# Residue replacements in a nanobody against a nucleoside diphosphate kinase regulator

The target was the nucleoside diphosphate kinase regulator from Marinilabiliaceae, possibly just one domain of it.

Target sequence: MAIKQIVQQNGKVFSWNEKAITHKDYDKIMHLLREDVGKAHVSPSSLHRLYLFAVNSVKYDSNDIPKDVVTLNSEVLLANADHQRQLVKIVLPEKIHGRHDISVYSLLGLACIGSRESECLQVQHHNSKQKLFVEKIMFQPEKENVPYL

Starting nanobody, numbered sequentially: QVQLVESGGGLVQAGDSLRLSCAASGRTSDIFMVAWFRQAPGKEREFVAAILWLIGFTYYADSVRGRFTISKDNAKNTVNLRMNSLKSEDTAIYYCAANTNDDGPGYNRPSLYDYWGQGTQVTVSS

The predicted pose of the binder on its target:
């Protein structure tokens, strides 16, 4: 298991597990949160977690975000501790269409958004913890020059 | 295509235990959640328990929490429902259901699930 370290860069302190977001995705998420406040279809806990992700993440222009970051509309191969794999695409709730789409409000979506390829995530639900691995980013809109998705 | 086949139903006495199995086949890597629902005669189909396919977190209806346990056998692509301390009100047809996307907020409504088994009868006599 790799040991993660804090890295200082250009006068800022970054942890290895610090999350990242593009300004474009930030704007989309903040718009989503404004529309969903007070609505019964989204739990207050999910709204709060997504809000904290958006405001606390390191911000990048779409052209500058590292290619190993999970962004909105990224297609990601996830793995559990038993090496079983699942392909997911992390989308805004209104964009759920077919197989593999998961809402950014979902447990897996909230865990993965803004994380890095090869990262081991700790996902918590009530008193249970499980490991989730971001095994491979199969598609990142920013890397493929389609950040407007 | 995901196919689900339930087994393990039967007639038991109140206080007994029973284990239901739901065998999944086809594109099982597409599954996000598997749930058990039940339907008693003259009643609406109601949520029993659910398990998140990849990382195994579980959800329970209040009426079964502490008595029923949902689990997944990764080697066999099977979701099991162990039902302890059975009561006459647990009598129902039990259905296994799966979805292949996750819109975030729900797990306990039948409309969230795209694939369904044919059901297995559980009857609890006093």
């Amino acid at each position: 298991m790799a040991i993660k370290q804090i890295v200082q860069q250009n006068g800022k302190v970054f942890s290895w597990n610090e999350k990242a977001i593009t300004h474009k995705d930030y704007d989309k998420i903040m718009h989503l949160l404004r529309e969903d406040v007070g609505k019964a279809h989204v739990s207050p806990s999910s709204l709060h977690r997504l809000y904290l992700f958006a405001v606390n993440s390191v911000k990048y222009d779409s052209n500058d975000i590292p290619k190993d970051v999970v962004t909105l509309n990224s297609e990601v191969l996830l793995a559990n501790a038993d090496h079983q794999r699942q392909l997911v695409k992390i989308v805004l709730p209104e964009k759920i269409h077919g197989r593999h789409d998961i809402s950014v409000y979902s447990l897996l979506g909230l865990a993965c958004i803004g994380s890095r390829e090869s990262e081991c995530l700790q996902v918590q639900h009530h008193n249970s913890k499980q490991k989730l691995f971001v095994e491979k980013i199969m598609f990142q809109p920013e890397k493929e020059n389609v950040p407007y998705l | 295509q995901v196919q689900l086949v339930e087994s393990g139903g039967g007639l038991v006495q109140a206080g007994d235990s029973l284990r239901l199995s739901c065998a999944a086949s086809g594109r099982t890597s597409d599954i996000f959640m598997v749930a058990w629902f039940r339907q008693a005669p003259g009643k609406e189909r109601e949520f029993v328990a659910a398990i998140l396919w990849l990382i195994g977190f579980t959800y329970y209806a209040d009426s079964v929490r502490g008595r029923f346990t949902i689990s997944k056998d990764n080697a066999k692509n099977t979701v099991n429902l162990r039902m302890n301390s059975l009561k006459s009100e647990d009598t129902a047809i039990y259905y296994c259901a799966a979805n292949t996307n996750d819109d975030g907020p729900g797990y306990n409504r039948p409309s969230l699930y795209d694939y369904w088994g044919q059901g297995t009868q559980v009857t609890v006599s006093s």

All structures, and all calls on whether binding rose, fell or held, were computed rather than measured.

## CDR1 and CDR2

The first step put valine in place of Leu54 and phenylalanine in place of Tyr59, both in the binder's CDR2, and predicted interaction was disfavoured. Neither version settled reliably on the target, so contacts offered no explanation. The starting design remained the running best.

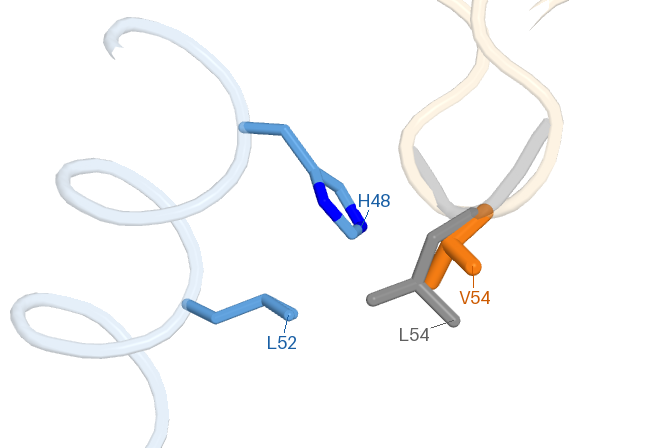
Valine in place of Leu54 near target His48 and Leu52, with the old binder laid onto the new pose (old side chain gray, new orange, target residues blue). Dashes in these pictures mark polar contacts in a single prediction; the discussion ignores those that don't recur across predictions.

Tyrosine in place of Asp30, in the binder's CDR1, appeared to impair predicted binding. It traded a negative charge for an aromatic ring, but the placement stayed too uncertain to interpret, and it was dropped.

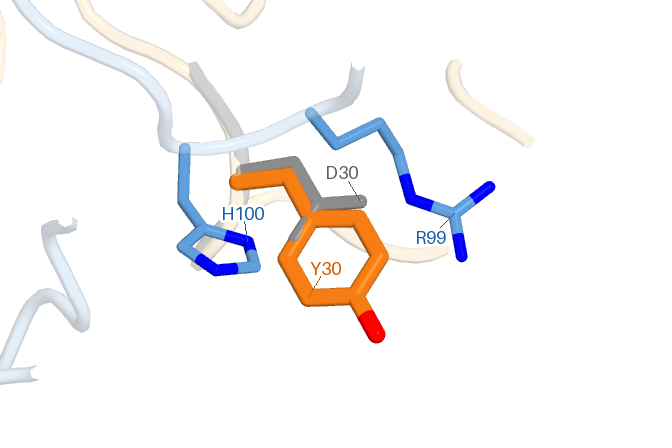
Tyrosine in place of Asp30, with target Arg99 and His100.

With arginine in place of Trp53 in CDR2, the modelled grip tightened. The binder now had a credible position, with Arg53 brushing target Arg85 and Gln86. A flexible hydrogen-bond donor may have suited these polar residues better than a bulky ring. This became the running best.

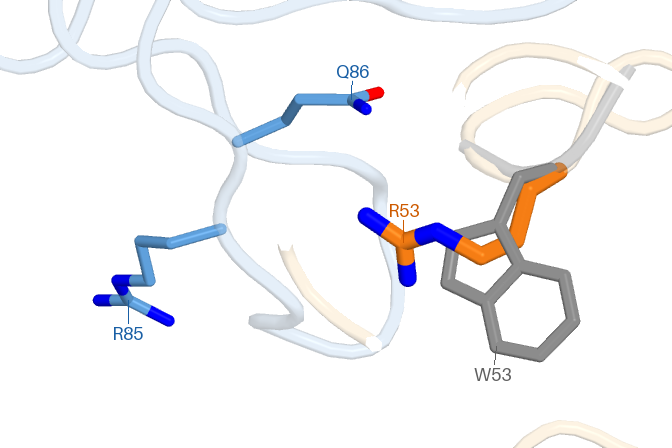
Arginine in place of Trp53, with target Arg85 and Gln86.

## CDR3 and the neighbouring loops

When proline went in place of Asn108 in CDR3, the prediction was much looser binding. The asparagine had made no lasting contact, yet the binder lost its defined position. Proline restricts the backbone and may have distorted the loop. It was discarded.

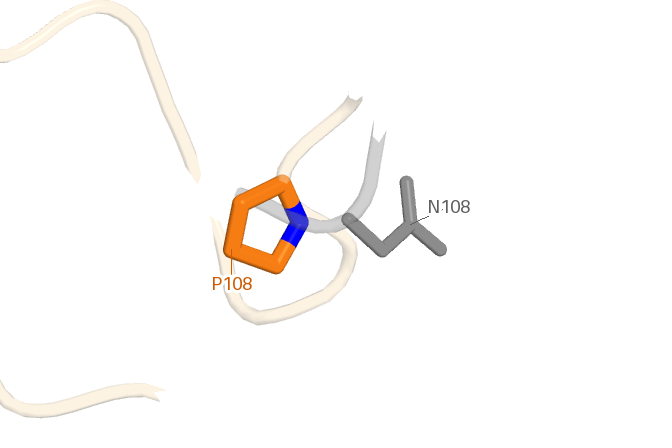
Proline in place of Asn108, laid onto the earlier pose, with no target residue close enough to draw.

With isoleucine in place of Phe32 in CDR1 and proline in place of Asp103 in CDR3, predicted interaction was strongly favoured. Phe32 had lain against target Gln86, Val88, His100, Ile102 and Leu108, whereas isoleucine only grazed Gln86 and Ile102. Asp103 had skimmed target Ile96 and Ser103, whereas proline's backbone hydrogen-bonded to Ser103.

Target Gln86 lost its hydrogen bond to binder Ile31 but gained bonds to Ser29 and Arg53, and binder Leu54 reached target Leu78. Less bulk and a stiffer CDR3 may have seated the loops better, though neither replacement could be credited alone. Both entered the running best.

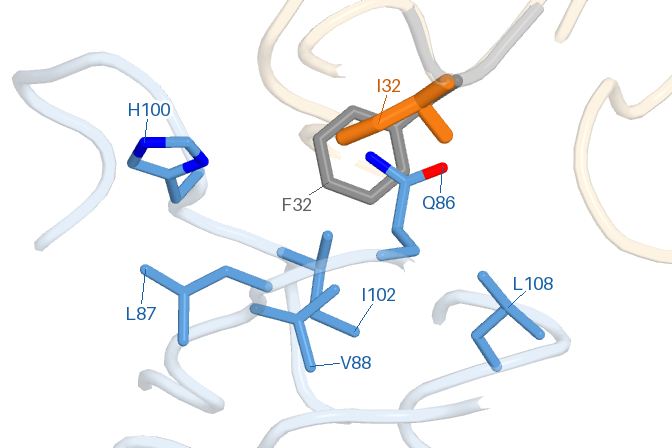
Isoleucine in place of Phe32, with target residues including Gln86, Val88, His100, Ile102 and Leu108.

Isoleucine in place of Leu52 and valine in place of Leu54, both in CDR2, appeared to leave predicted binding about the same. Binder residue 52 shifted from target Leu108 to Leu107. Residue 54 kept its backbone bond to target Asn80 but exchanged Leu78 and Arg85 for Leu108 and Leu132. The binder's Ser29 bond was lost, while its Ile55 reached target Leu132 and its Lys72 bonded to target Gln84. These changes plausibly cancelled, and the running best stood.

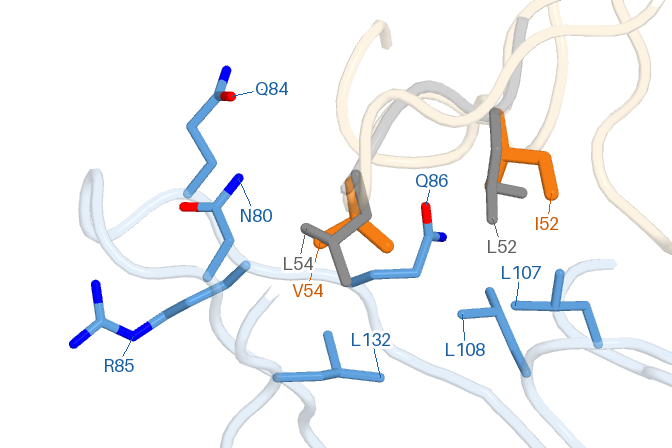
Isoleucine in place of Leu52 and valine in place of Leu54, with target residues including Asn80, Gln86, Leu107 and Leu108.

With leucine in place of the binder's Ile32, the computed grip loosened. Leucine pressed more closely on target Gln86 and Ile102, but binder Asp102 lost contact with target Ser106. Extra packing here may have nudged CDR3 aside, so isoleucine stayed.

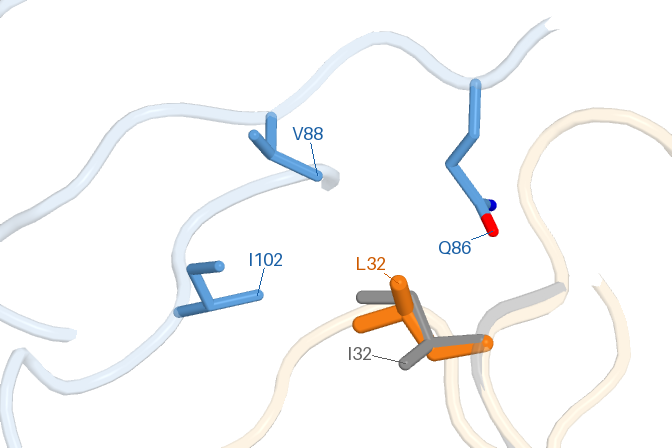
Leucine in place of Ile32, with target Gln86, Val88 and Ile102.

When the next step put tyrosine in place of Phe57 in CDR2 and serine in place of Asp102 in CDR3, much looser binding was predicted. Phe57 had nestled among target Leu107, Val123 to His125 and Ser128 to Gln130. Asp102 had paired its backbone with target Asp101 and Ser103 and rested on Ile102 and Ser106. The variant had no dependable placement and was dropped. A crowded hydroxyl, a disturbed CDR3 or both could have been responsible.

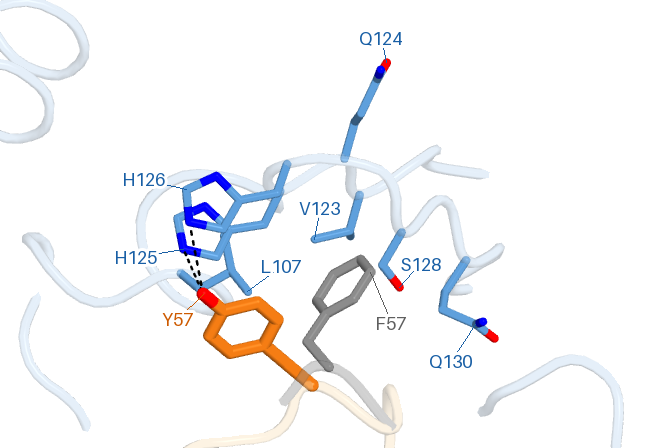
Tyrosine in place of Phe57, with target residues including Leu107, Val123, His125 and Gln130.

With serine in place of Asn101 and glutamate in place of Leu112, both in CDR3, predicted interaction was disfavoured. The shorter serine kept contact with target Asp101 but lost Ile96, although binder Thr100 gained target Arg99. Residue 112 had no steady contact in either form. The shorter reach may have mattered, but an indirect effect of glutamate was also possible. Neither was kept.

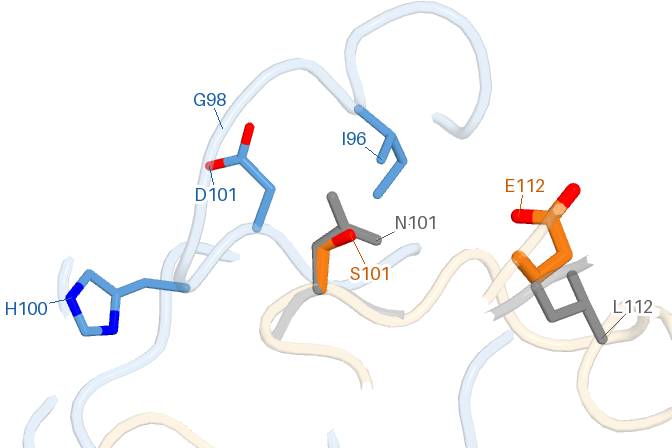
Serine in place of Asn101 and glutamate in place of Leu112, with target residues including Ile96 and Asp101.

## Binder positions 54 and 105

Valine in place of Leu54, this time alone, appeared to impair predicted binding. It kept target Asn80 and Gln86 but fell short of Leu78 and Arg85. The binder's Ser29 bond and Leu52 packing also disappeared, despite new contacts from its Ile55 and Thr100. Leucine's reach seemed useful and was retained, and Ile52 may have compensated in the earlier pair.

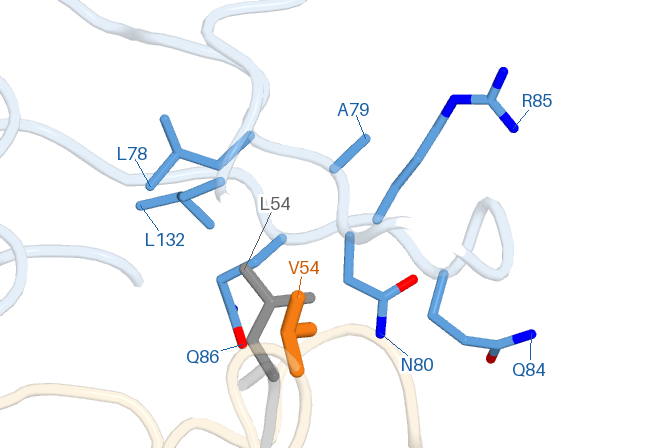
Valine in place of Leu54, with target residues including Leu78, Asn80, Arg85 and Gln86.

With aspartate in place of Pro105 in CDR3, the modelled grip tightened. Proline had rested on target Ser46 and Tyr105, while aspartate lay against His41. A carboxylate can suit a histidine neighbour, although only packing was seen, and removing proline may also have relaxed the loop. This became the running best.

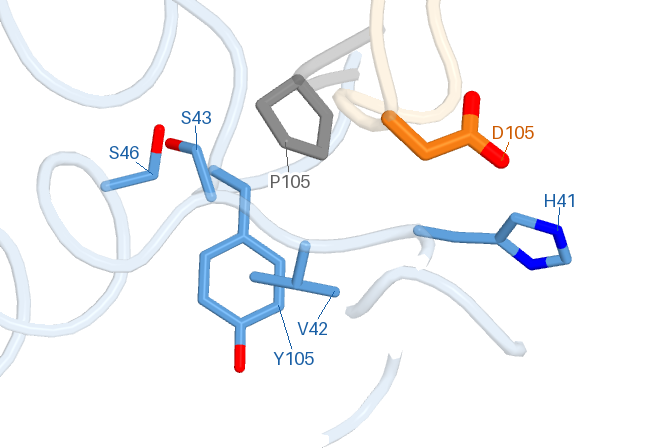
Aspartate in place of Pro105, with target residues including His41, Ser46 and Tyr105.

When glutamine went in place of the binder's Leu54, much looser binding was predicted. Leucine had covered target Leu78, Ala79, Asn80, Arg85 and Gln86, and without it no convincing arrangement emerged. Alongside valine, this suggested that the site needed greasiness as well as length. Leucine stayed.

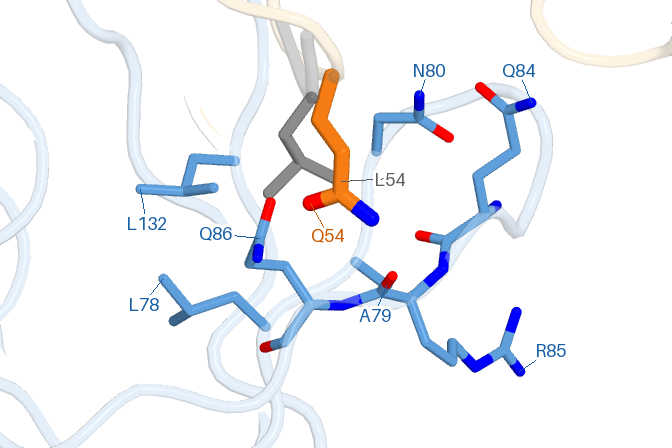
Glutamine in place of Leu54, laid onto the earlier pose, with target residues including Leu78, Ala79 and Asn80.

## Contacts across the three loops

With asparagine in place of the binder's Asp30, predicted interaction was disfavoured. Aspartate had formed a salt bridge with target Arg99 and a hydrogen bond with His100, while asparagine merely grazed Gln86 and Arg99. Target Gln86 also switched its bond from binder Ser29 to Ile31. With the shape nearly unchanged, lost charge was the likely cause, and aspartate stayed.

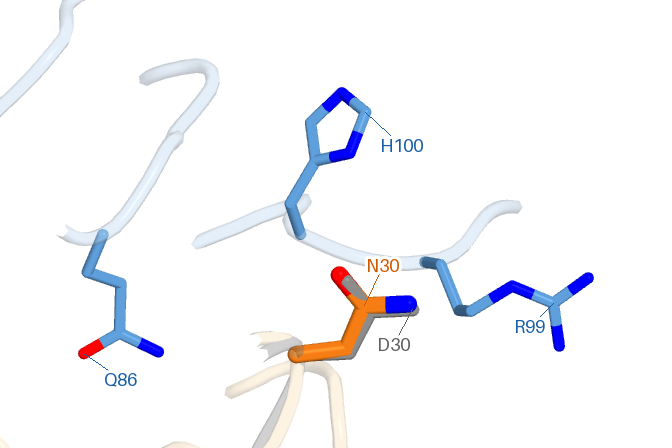
Asparagine in place of Asp30, with target Gln86, Arg99 and His100.

Phenylalanine in place of Gly104 in CDR3 appeared to impair predicted binding. Glycine had skimmed target Ser103, Tyr105 and Ser106. The ring reached target His41, and binder Asp105 bonded to the backbone of target Ser43. However, the binder lost Pro103's bond to Ser103, Asp102's packing on Ser106 and Asp30's packing on Arg99. The bulk probably displaced the loop, and glycine was kept.

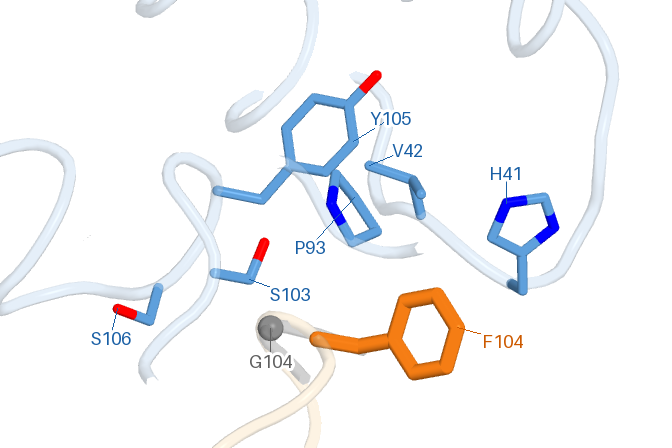
Phenylalanine in place of Gly104, with target residues including His41, Ser103, Tyr105 and Ser106.

With glutamine in place of the binder's Asp30, the computed grip loosened. Glutamine hydrogen-bonded to target Arg99, but the salt bridge and His100 contacts were gone. Like tyrosine and asparagine, it lacked the negative charge this position seemed to need, and it was dropped.

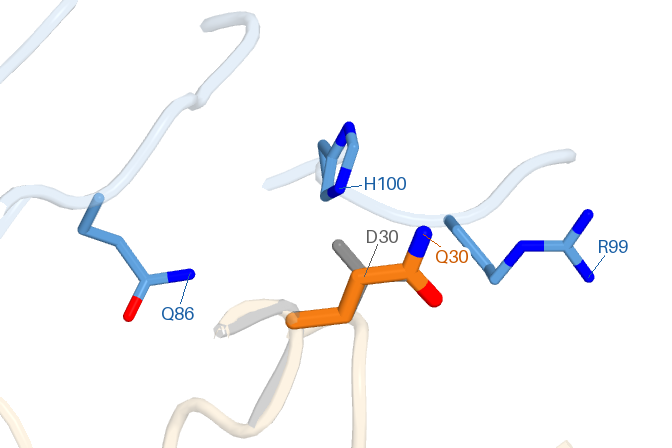
Glutamine in place of Asp30, with target Gln86, Arg99 and His100.

When aspartate went in place of Arg53 and histidine in place of Ile55, both in CDR2, much looser binding was predicted. Arginine had hydrogen-bonded to target Gln86 and the Arg85 backbone, and isoleucine had sat against target Leu108, Val123 and Gln130. The variant found no reliable position and was discarded. Losing a long donor, making a greasy contact polar, or both might explain it.

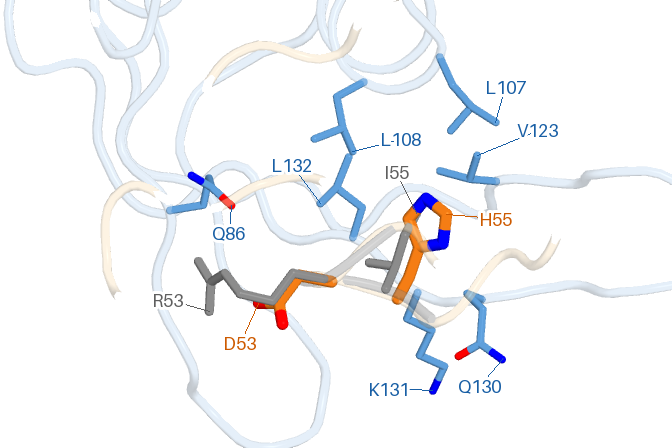
Aspartate in place of Arg53 and histidine in place of Ile55, laid onto the earlier pose, with target residues including Gln86, Leu108 and Val123.

## The whole interface

The best design overall carried Ile32, Arg53, Pro103 and Asp105. It had a confidently modelled interface and far better predicted binding than the start.

Final sequence: QVQLVESGGGLVQAGDSLRLSCAASGRTSDIIMVAWFRQAPGKEREFVAAILRLIGFTYYADSVRGRFTISKDNAKNTVNLRMNSLKSEDTAIYYCAANTNDPGDGYNRPSLYDYWGQGTQVTVSS

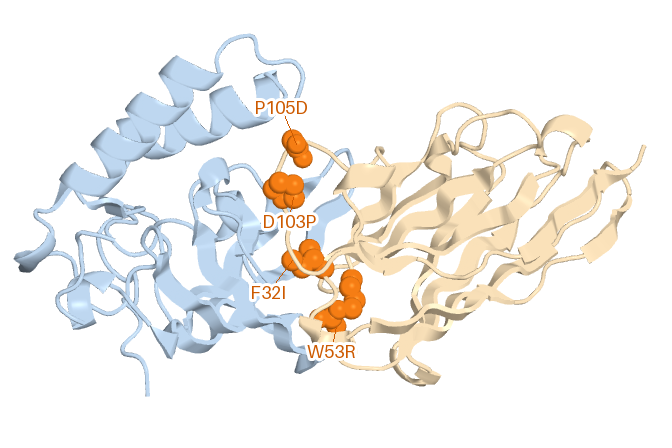
The final complex, with the target pale blue, the binder pale orange and side chains that differ from the start as orange spheres.

In the binder's CDR1, the predictions favoured a negative charge at 30 for target Arg99 and His100, and a lightly touching isoleucine at 32. In CDR2, they favoured arginine at 53, bonding to target Arg85 and Gln86, and leucine at 54, reaching target Leu78. Nonpolar Leu52, Ile55 and Phe57 covered the patch around target Leu107, Leu108 and Val123, though these were only tested in paired replacements.

In CDR3, the favoured arrangement ran the backbone of binder residues 100 to 103 along target His100 to Ser103, with proline at 103, glycine at 104 and aspartate at 105 beside target His41. The predictions argued against neutral residues at binder position 30, shorter or polar ones at 54, bulk at 104 and proline at 108, and against adding packing at the expense of that backbone pairing.